# Reading a Minibinder Interface on bL28, One Swap at a Time

Target, large ribosomal subunit protein bL28 from bacteria: MSRKCAVTGKGVQTGNNVSHANNKSRRRWLPNLQETSLLSDTLGRMVRLRLSTNGIRTIEHKGGLDAALLDIPDARLNQDARRVKKQIQKAIEAKKATA
Binder, the 94-residue minibinder we start from: PSERRMRREFVHLVRTRLRQVRRRSRAIRRRIDLTERDVDILFGLLLRLYRGGDEGAFDEMIRHLSRRFGRIPREDRRRFRRYLDILHDYFRAQ

The predicted pose of the binder on its target:
């Protein structure tokens, strides 16, 4: 289960000494993440990612899932988003190889 | 529940495609903001298209979007239909 937004990198923070009583748990740093299904034009299918509202807006403004993932640095993407980005890049390369 | 998710993803799909059309042409020059009324009309047409088998509903969608935001080139209309088919197939399989 992804604990952070796929494209903004916001999620559960890992600070250990935020409070004296080990109150570093889930509640304080959980962004509003929603399971969202987005179309990938390159892959020709819907892709499921956990995204914040800001993440969804970012994808819309960048012109879709493919464009957004290709534009955003890997360091900002969570593991699921990096996997999808790699699939998109591979599909693009495969199309060039057969052209 | 499933319909509510499909409506949300449909709204995202429409917004994204209009922005892509704007990038590819200067035909969509107005602000892209879907009101709740826009969404009610467009989603109702989506359901007529796929649940009702009413192929004319797609043409009505294009007319509504064109009236609201500007002319949509023929190539982009074809792309939009393909994306709606993908969306529908996805939610039908859920």
């Amino acid at each position: 289960m992804s604990r952070k937004c796929a494209v903004t990198g916001k999620g559960v923070q890992t600070g250990n000494n935020v409070s004296h009583a080990n109150n570093k748990s889930r509640r304080r740093w959980l962004p509003n993440l929603q399971e969202t299904s987005l179309l990938s034009d390159t892959l020709g299918r819907m892709v499921r990612l956990r995204l914040s509202t800001n993440g969804i807006r970012t994808i819309e403004h960048k012109g879709g899932l493919d464009a957004a993932l290709l534009d955003i640095p890997d360091a900002r993407l969570n593991q699921d988003a990096r996997r999808v980005k790699k699939q998109i890049q591979k599909a693009i390369e495969a199309k060039k190889a057969t052209a | 529940p499933s319909e509510r998710r499909m409506r949300r993803e449909f709204v995202h799909l429409v917004r994204t495609r209009l922005r892509q059309v704007r990038r590819r042409s200067r035909a969509i020059r107005r602000r892209i903001d879907l009101t709740e009324r826009d969404v009610d009309i467009l989603f109702g047409l989506l359901l007529r298209l796929y649940r009702g088998g009413d192929e004319g509903a797609f043409d009505e969608m294009i007319r509504h979007l064109s009236r609201r935001f500007g002319r949509i080139p023929r190539e982009d209309r074809r792309r939009f239909r393909r994306y709606l088919d993908i969306l529908h197939d996805y939610f039908r399989a859920q």

## The site and the starting contacts

The target, bL28, is a protein of the bacterial ribosome's large subunit. The site combines strand residues (Q34 to L39, G44 to M46, and R48), helix residues (I56 and E60 to K62), and loop residues D41, G63 and G64. It is chemically mixed: acidic E60 and D41, basic R45, R48 and K62, and nonpolar L38, L39, M46 and I56.

The binder meets it with helix 1 and helix 4, plus Q94 in the loop at its C-terminal end. Helix 1 runs from R5, near the target's R48, through E9 and H12 to R15, T16, R19, Q20 and R23, near the target's helix and G63. Helix 4 supplies R82, Y83, I86, L87 and Y90, which face D41 and the strands.

Every structure and every binding outcome below is a computed estimate that only an experiment could confirm. Each variant is compared with the working design, meaning the best-ranked binder so far. A swap is carried forward only when its variant replaces the working design.

## Helix 4 and the C-terminal loop

The first swap is Y90→L. In the working design, the binder's Y90 hydrogen-bonds to the target's S37 and R48 and packs against S37 and M46. It is the Y90→L variant whose binding to the target is assessed here, and that binding is predicted to be far weaker than that of the working design, which stays unchanged. The model gives no reliable placement for L90, so its new contacts can't be read. A likely reason is that leucine is nonpolar and cannot replace tyrosine's hydrogen bonds.

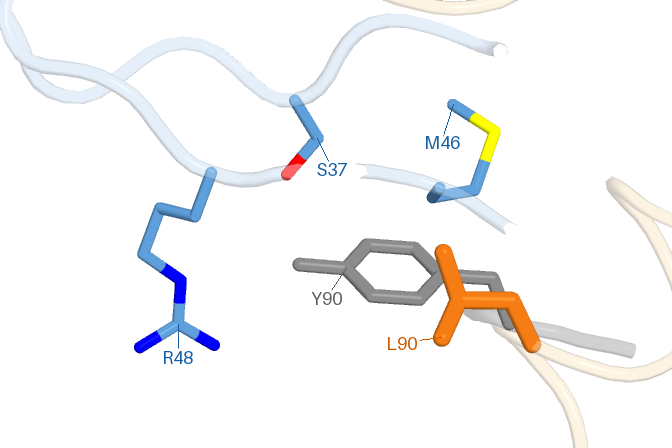
Binder position 90 in the Y90→L variant, with the old side chain in gray, the new one in orange, and the target's S37, M46 and R48 in blue. Each close-up shows one of several predicted models, with close polar atoms joined by dashes; the text counts only contacts that most of the models share.

The next variant carries three swaps, R15→T/R82→W/Y90→L. The binder's R15 packs on the target's E60 and forms a salt bridge with it, R82 forms a salt bridge with D41, and Y90 has the contacts just described. Once R15→T/R82→W/Y90→L is introduced, the binder becomes a far weaker one, by prediction, and none of the three is kept. Again there is no trustworthy pose to read. Y90→L alone is already predicted to be very costly, so the shares of the other two swaps remain unknown.

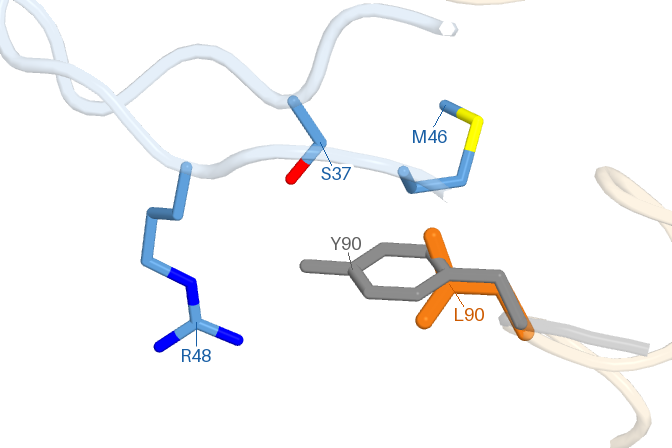
The Y90→L swap from the triple variant, laid onto the earlier design's pose, with the target's S37, M46 and R48.

R82→Y tests the D41 contact by itself. The binder's R82 is positively charged and pairs with the target's negatively charged D41 in a salt bridge. The R82→Y variant binds the target far worse, probably, and the working design stands. Y82 makes only marginal contact with G44, and the salt bridge is gone. Tyrosine carries no positive charge to offer D41, which probably explains much of the loss.

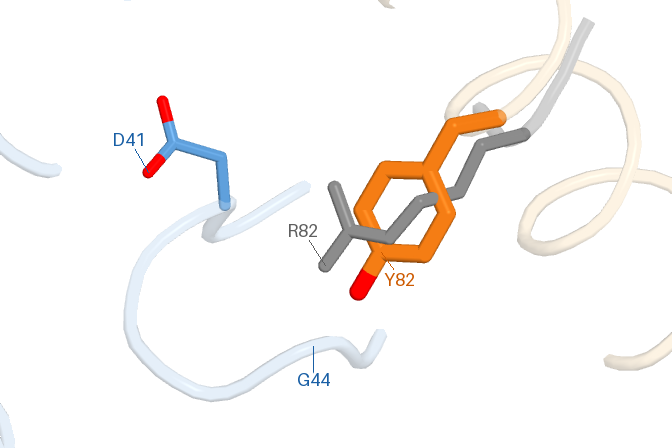
Binder position 82 in the R82→Y variant, with the target's D41 and G44.

Q94→Y moves to the loop after helix 4, where the binder's Q94 hydrogen-bonds to the target's R48. It is the Q94→Y variant whose binding is assessed here, and that binding is predicted to be weaker than that of the working design, so Q94 stays. Y94 has no lasting contact with the target, and Y90 also loses its hydrogen bond to R48. The larger aromatic side chain seems a poor substitute for glutamine beside this arginine.

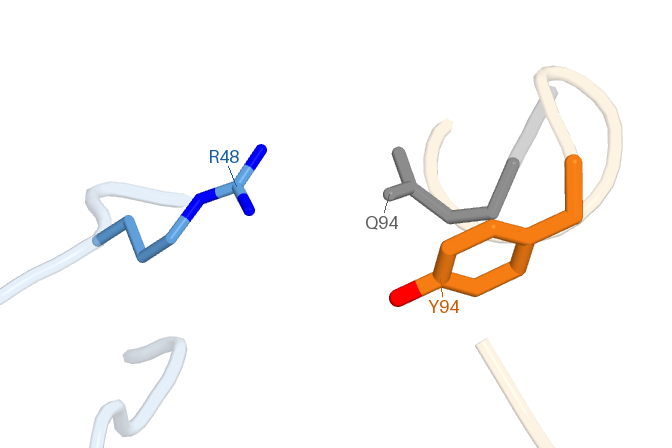
Binder position 94 in the Q94→Y variant, with the target's R48.

## Helix 1 along the strand and the helix

Q20→L returns to helix 1. The binder's Q20 packs on the target's G63 and hydrogen-bonds to its backbone. Once Q20→L is introduced, the binder becomes a weaker one, by prediction, and the swap is dropped. L20 still packs on G63 but has no polar group to keep the hydrogen bond. Two contacts elsewhere also disappear: R15's salt bridge with E60 and Q94's hydrogen bond to R48. The lost polar contact is a plausible cause, though perhaps not the only one.

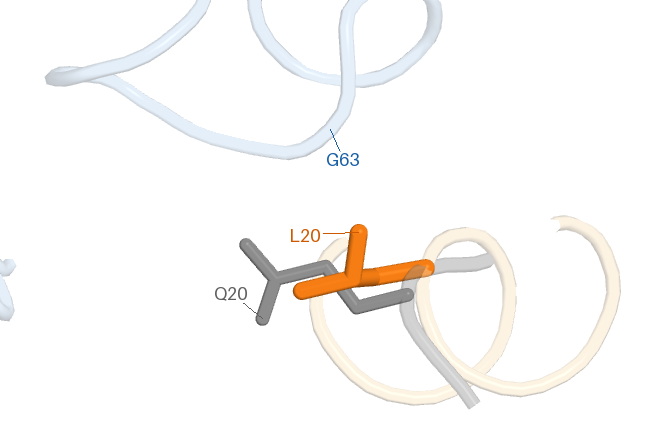
Binder position 20 in the Q20→L variant, with the target's G63.

H12→N is next. The binder's H12 packs against the target's L38, I56, I59 and E60, and hydrogen-bonds to E60. The H12→N variant binds the target far worse, probably, and H12 remains. The model does not settle on a dependable pose, so there are no new contacts to compare. Asparagine is small and polar, which likely makes it a poor neighbor for three nonpolar target residues.

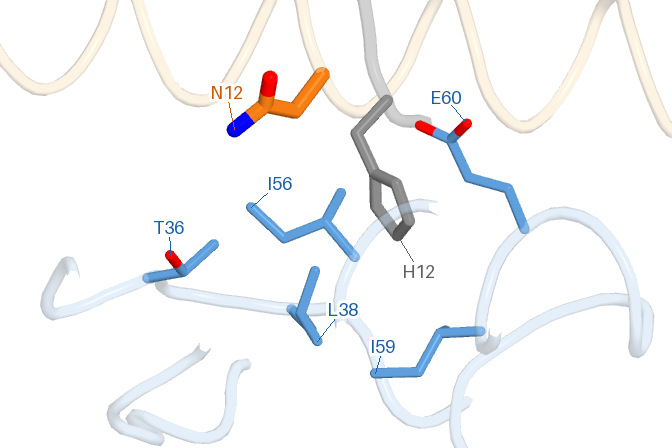
Binder position 12 in the H12→N variant, with the target's T36, L38, I56, I59 and E60.

E9→Q changes little in size but removes a negative charge. The binder's E9 packs on the target's T36 and S37 and hydrogen-bonds to the backbone of S37. It is the E9→Q variant whose binding is assessed here, and that binding is predicted to be far weaker than that of the working design, so E9 stays. Q9 still packs on S37, but its contact with T36 and its hydrogen bond are gone, as is Q94's hydrogen bond to R48. The missing charge is the likeliest culprit, since the two side chains are otherwise so alike.

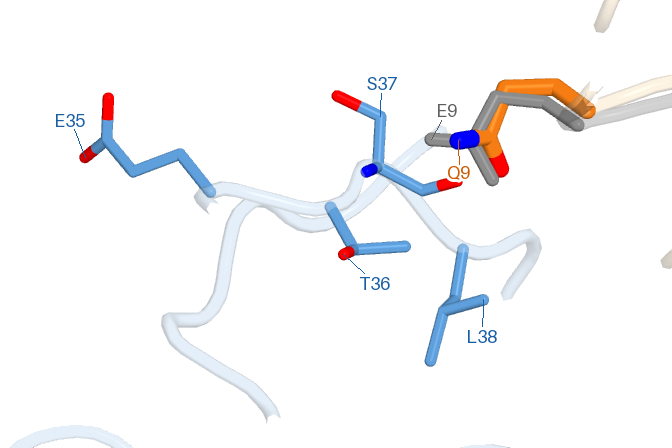
Binder position 9 in the E9→Q variant, with the target's E35, T36, S37 and L38.

R19→Y replaces a long, charged side chain with an aromatic one. The binder's R19 packs on the target's H61. Once R19→Y is introduced, the binder becomes a tighter one, by prediction, and Y19 joins the working design. Y19 packs on both E60 and H61, while E9 gives up its packing on T36. Tyrosine's broad aromatic surface may simply suit these two neighbors better.

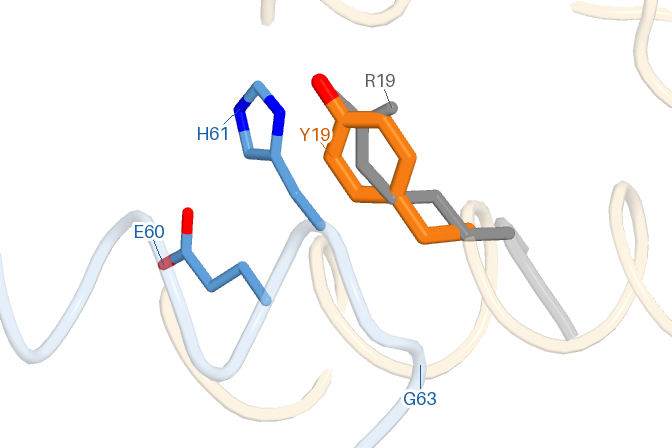
Binder position 19 in the R19→Y variant, with the target's E60, H61 and G63.

H12→Y revisits position 12, now with Y19 in place. In this working design, the binder's H12 packs on the target's I56 and hydrogen-bonds to E60. The H12→Y variant binds the target far worse, probably, and histidine is kept. Y12 has plenty of contacts: it packs on L38, I59 and E60 and hydrogen-bonds to the backbone of L65. T16 also gains packing on E60 and G64. However, the contact with I56 is lost, along with E9's hydrogen bond to S37 and I86's packing on R45. Tyrosine may be too bulky here, displacing contacts nearby.

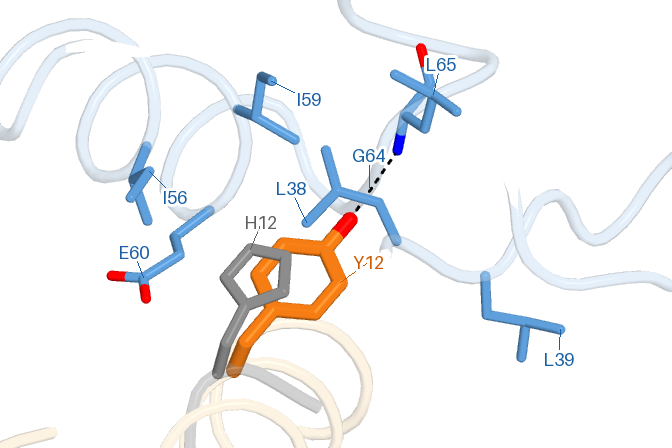
Binder position 12 in the H12→Y variant, with the target's L38, L39, I56, I59, E60, G64 and L65.

## Between the two helices

I86→N goes back to helix 4, where the binder's I86 packs on the target's L39, G44, R45 and M46. It is the I86→N variant whose binding is assessed here, and that binding is predicted to be far weaker than that of the working design, so I86 is retained. The whole pose shifts. N86 now packs on D41 and hydrogen-bonds to it, while E9 leaves S37 for L38 and M46, and T16 picks up packing on E60. Polar asparagine probably cannot replace isoleucine's nonpolar packing, and one new hydrogen bond does not appear to compensate.

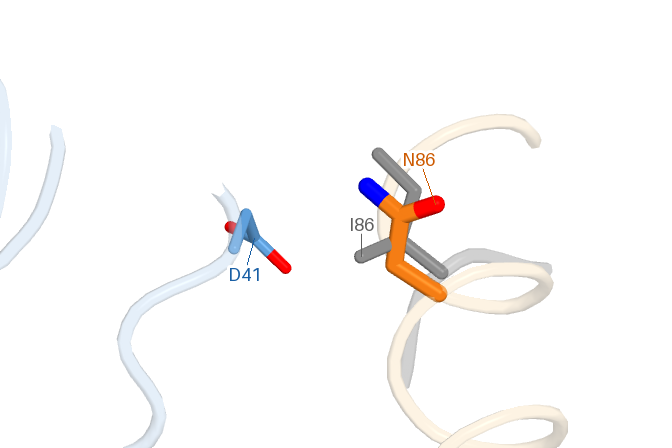
Binder position 86 in the I86→N variant, with the old binder laid onto the new pose and the target's D41.

H12→V tries a third side chain at position 12, where the binder's H12 still packs on the target's I56 and hydrogen-bonds to E60. Once H12→V is introduced, the binder becomes a tighter one, by prediction, and V12 is carried forward with Y19. V12 keeps the packing on I56 and gives up the hydrogen bond to E60, while R23 gains one to the backbone of H61. A compact nonpolar side chain seems to suit this spot, which would also fit the results for polar asparagine and bulky tyrosine.

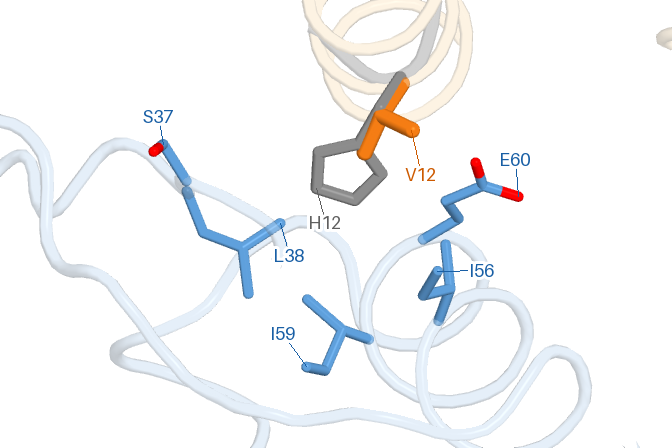
Binder position 12 in the H12→V variant, with the target's S37, L38, I56, I59 and E60.

F91→V concerns a helix 4 residue that has no lasting contact with the target. The F91→V variant binds the target about equally, probably, and the working design keeps F91. V91 doesn't touch the target either. E9 loses its hydrogen bond to the backbone of S37, yet the predicted binding hardly moves. A position this far from the target offers little direct leverage.

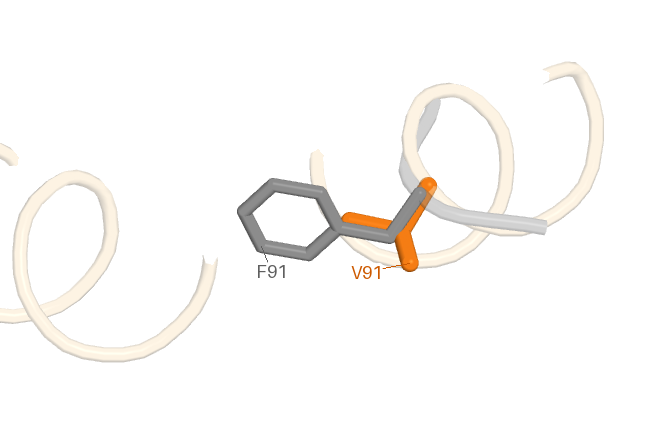
Binder position 91 in the F91→V variant, with no target residue close enough to be drawn.

Y19→R reverses an earlier swap, now with V12 present. The binder's Y19 packs on the target's E60 and H61 and hydrogen-bonds to H61. It is the Y19→R variant whose binding is assessed here, and that binding is predicted to be weaker than that of the working design, so Y19 stays. R19 packs on H61 alone, and E9 loses its hydrogen bond to S37. Some contacts appear elsewhere: R8 hydrogen-bonds to Q34, E9 packs on T36, and V12 packs on L38. As before, the aromatic side chain appears to suit E60 and H61 better than arginine does.

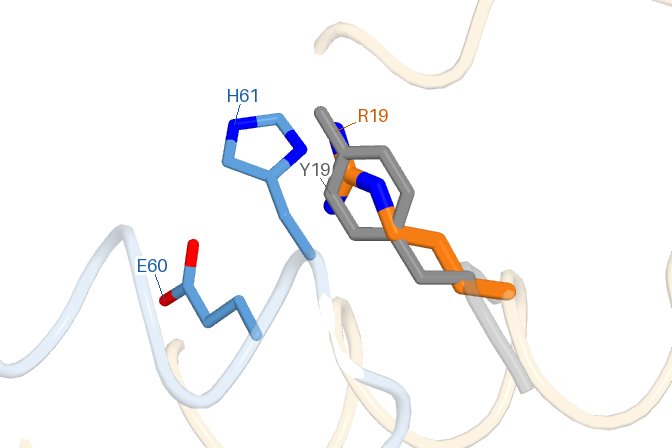
Binder position 19 in the Y19→R variant, with the target's E60 and H61.

R5→F/T16→Y/R23→Y places three aromatic residues along helix 1. The binder's R5 hydrogen-bonds to the backbone of the target's E35 but sits near R48, which has the same charge. T16 packs on G63, and R23 packs on K62 and hydrogen-bonds to the backbone of H61. Once R5→F/T16→Y/R23→Y is introduced, the binder becomes a far weaker one, by prediction, and all three swaps are discarded. With no dependable pose, the contacts cannot explain the result, and the three effects can't be separated.

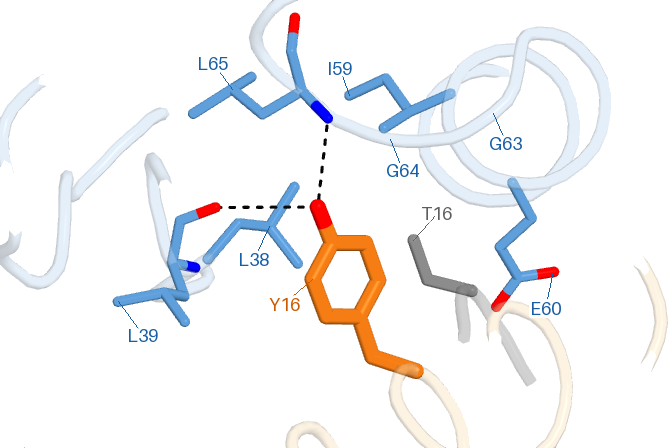
The T16→Y swap from the triple variant, with the target's L38, L39, I59, E60, G63, G64 and L65.

R15→G removes a whole side chain. The binder's R15 packs on the target's E60 and forms a salt bridge with it. The R15→G variant binds the target far worse, probably, and R15 is kept. G15 only grazes E60. T16's packing on G63, R82's salt bridge with D41 and I86's packing on G44 vanish too. Glycine has neither the charge nor the reach to hold E60, a likely source of the damage.

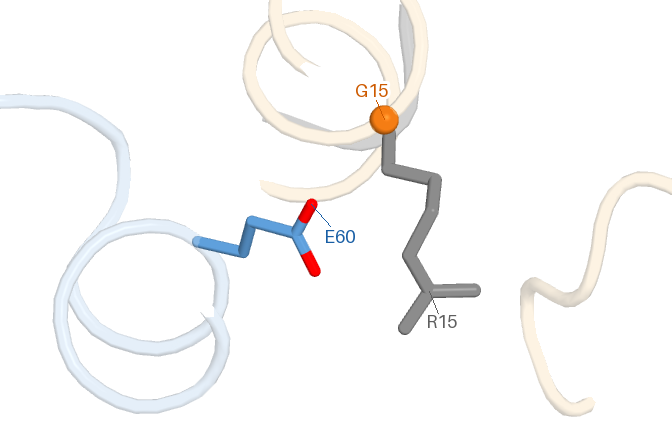
Binder position 15 in the R15→G variant, with the target's E60.

## Helix 3, then the two contact helices again

H64→Y is the one swap in helix 3, at a binder residue with no lasting target contact. It is the H64→Y variant whose binding is assessed here, and that binding is predicted to be on par with that of the working design, which remains as it is. Y64 makes no lasting contact either, in keeping with a position that lies away from the target.

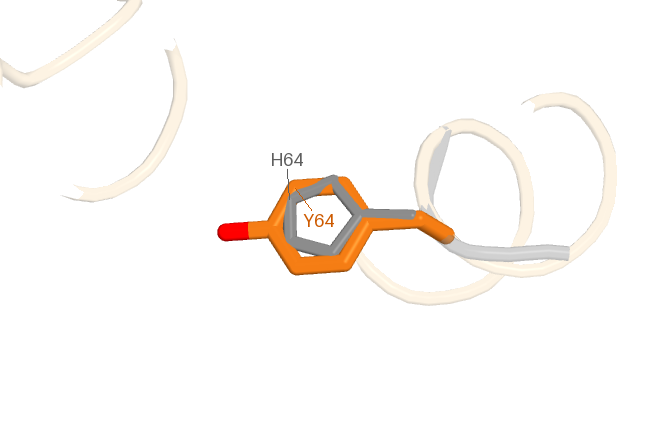
Binder position 64 in the H64→Y variant, with no target residue close enough to be drawn.

L87→A trims a helix 4 side chain that packs on the target's M46. Once L87→A is introduced, the binder becomes neither tighter nor weaker, by prediction, and L87 stays. A87 still packs on M46. Around it, R8 gains packing on Q34 and E9 on T36, while T16 loses G63 and I86 loses G44. The smaller nonpolar side chain may be enough for this contact.

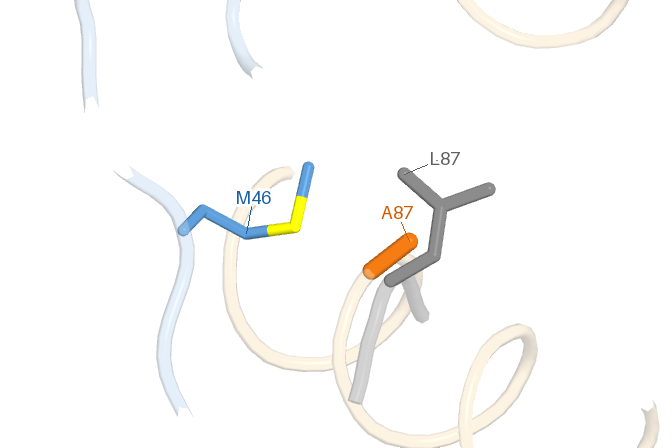
Binder position 87 in the L87→A variant, with the target's M46.

R5→Q/R17→A/H88→N combines three swaps. The binder's R5 hydrogen-bonds to the backbone of the target's E35 and lies near the like-charged R48. R17 makes only slight contact with L39, G63 and G64, and H88 has no lasting contact. The R5→Q/R17→A/H88→N variant binds the target better, probably, and all three swaps enter the working design. Q5 keeps the hydrogen bond to E35's backbone without the positive charge near R48. A17 and N88 have no lasting contact. R8 gains packing on Q34 and a hydrogen bond to it, while T16 loses its packing on G63. Relief of the charge clash is a reasonable guess, but nothing here isolates R5→Q from its companions.

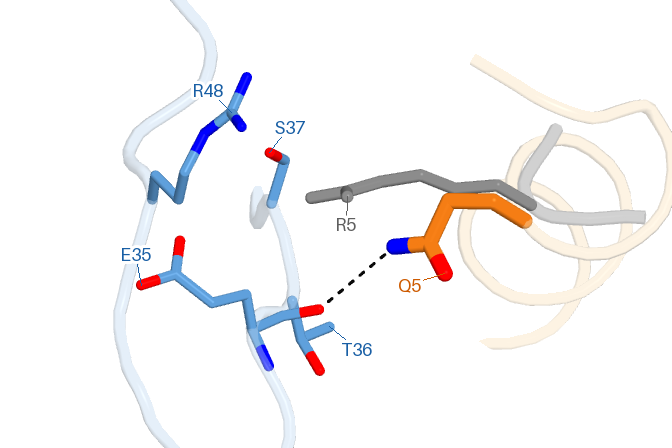
The R5→Q swap from the triple variant, with the target's E35, T36, S37 and R48.

Q5→H/T16→R/Y90→V also changes three positions. The binder's Q5 hydrogen-bonds to the backbone of the target's E35, T16 lightly touches E60, G63 and G64, and Y90 hydrogen-bonds to S37 and R48 while packing on S37 and M46. It is the Q5→H/T16→R/Y90→V variant whose binding is assessed here, and that binding is predicted to be far weaker than that of the working design, so none of its swaps is adopted. No reliable pose emerges. Valine, like leucine, cannot make tyrosine's hydrogen bonds, so Y90→V is a natural suspect, but the other two swaps may contribute.

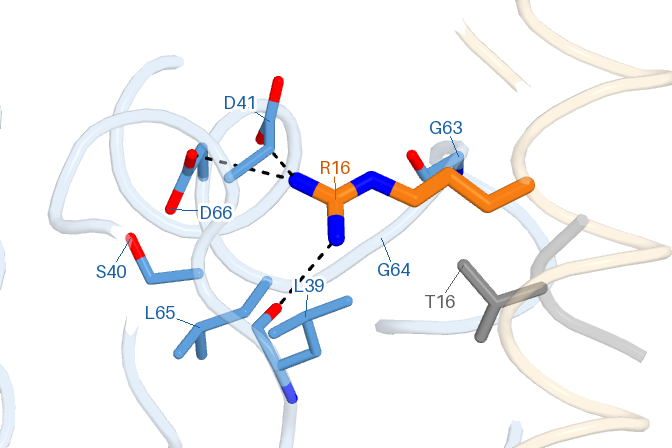
The T16→R swap from the triple variant, with the target's L39, S40, D41, G63, G64, L65 and D66.

## The design that results

The working design at this point is the overall best, and it is predicted to bind far better than the starting binder. It carries R5→Q, H12→V, R17→A, R19→Y and H88→N.

Best design: PSERQMRREFVVLVRTALYQVRRRSRAIRRRIDLTERDVDILFGLLLRLYRGGDEGAFDEMIRHLSRRFGRIPREDRRRFRRYLDILNDYFRAQ

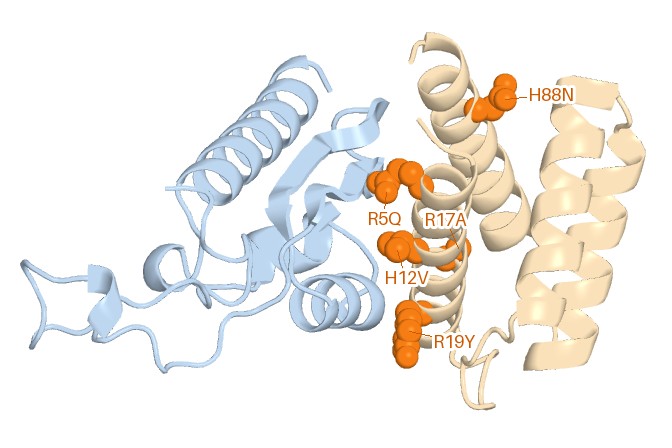
The whole complex, with the target in pale blue, the binder in pale orange, and the side chains that differ from the start as orange spheres.

## What this target wants from a binder

The predictions favor charge and polarity matched to particular target residues. R15 opposite E60 and R82 opposite D41 call for a positive charge: glycine at 15 and tyrosine at 82 are each predicted to be very costly alone. E9, beside S37, favors its negative charge over neutral glutamine. Q20 at G63 and Q94 at R48 favor glutamine over leucine and tyrosine, respectively.

Y90 should remain a tyrosine, able both to pack on M46 and to hydrogen-bond to S37 and R48. Leucine alone is predicted to fail badly there, and valine does so only in company with other swaps.

Other positions depend on size and nonpolar character. Position 12, near I56, favors compact valine over histidine, asparagine or tyrosine. Position 86 favors isoleucine over asparagine against L39 and M46. Position 87 seems content with leucine or alanine on M46. Position 19 favors tyrosine over arginine beside E60 and H61, a preference seen in both directions.

Some questions stay open. Glutamine at position 5 looks sensible near R48, but its benefit is never separated from R17→A and H88→N. Positions 16 and 23 change only in groups, so their own preferences are unknown. Positions 64 and 91, away from the target, tolerate the single swaps tried.

What to avoid, on these predictions, is giving up a charge that faces an opposite one, putting a polar residue where nonpolar packing is needed, and judging a swap by its number of contacts: tyrosine at position 12 gains several and is still predicted to bind far worse.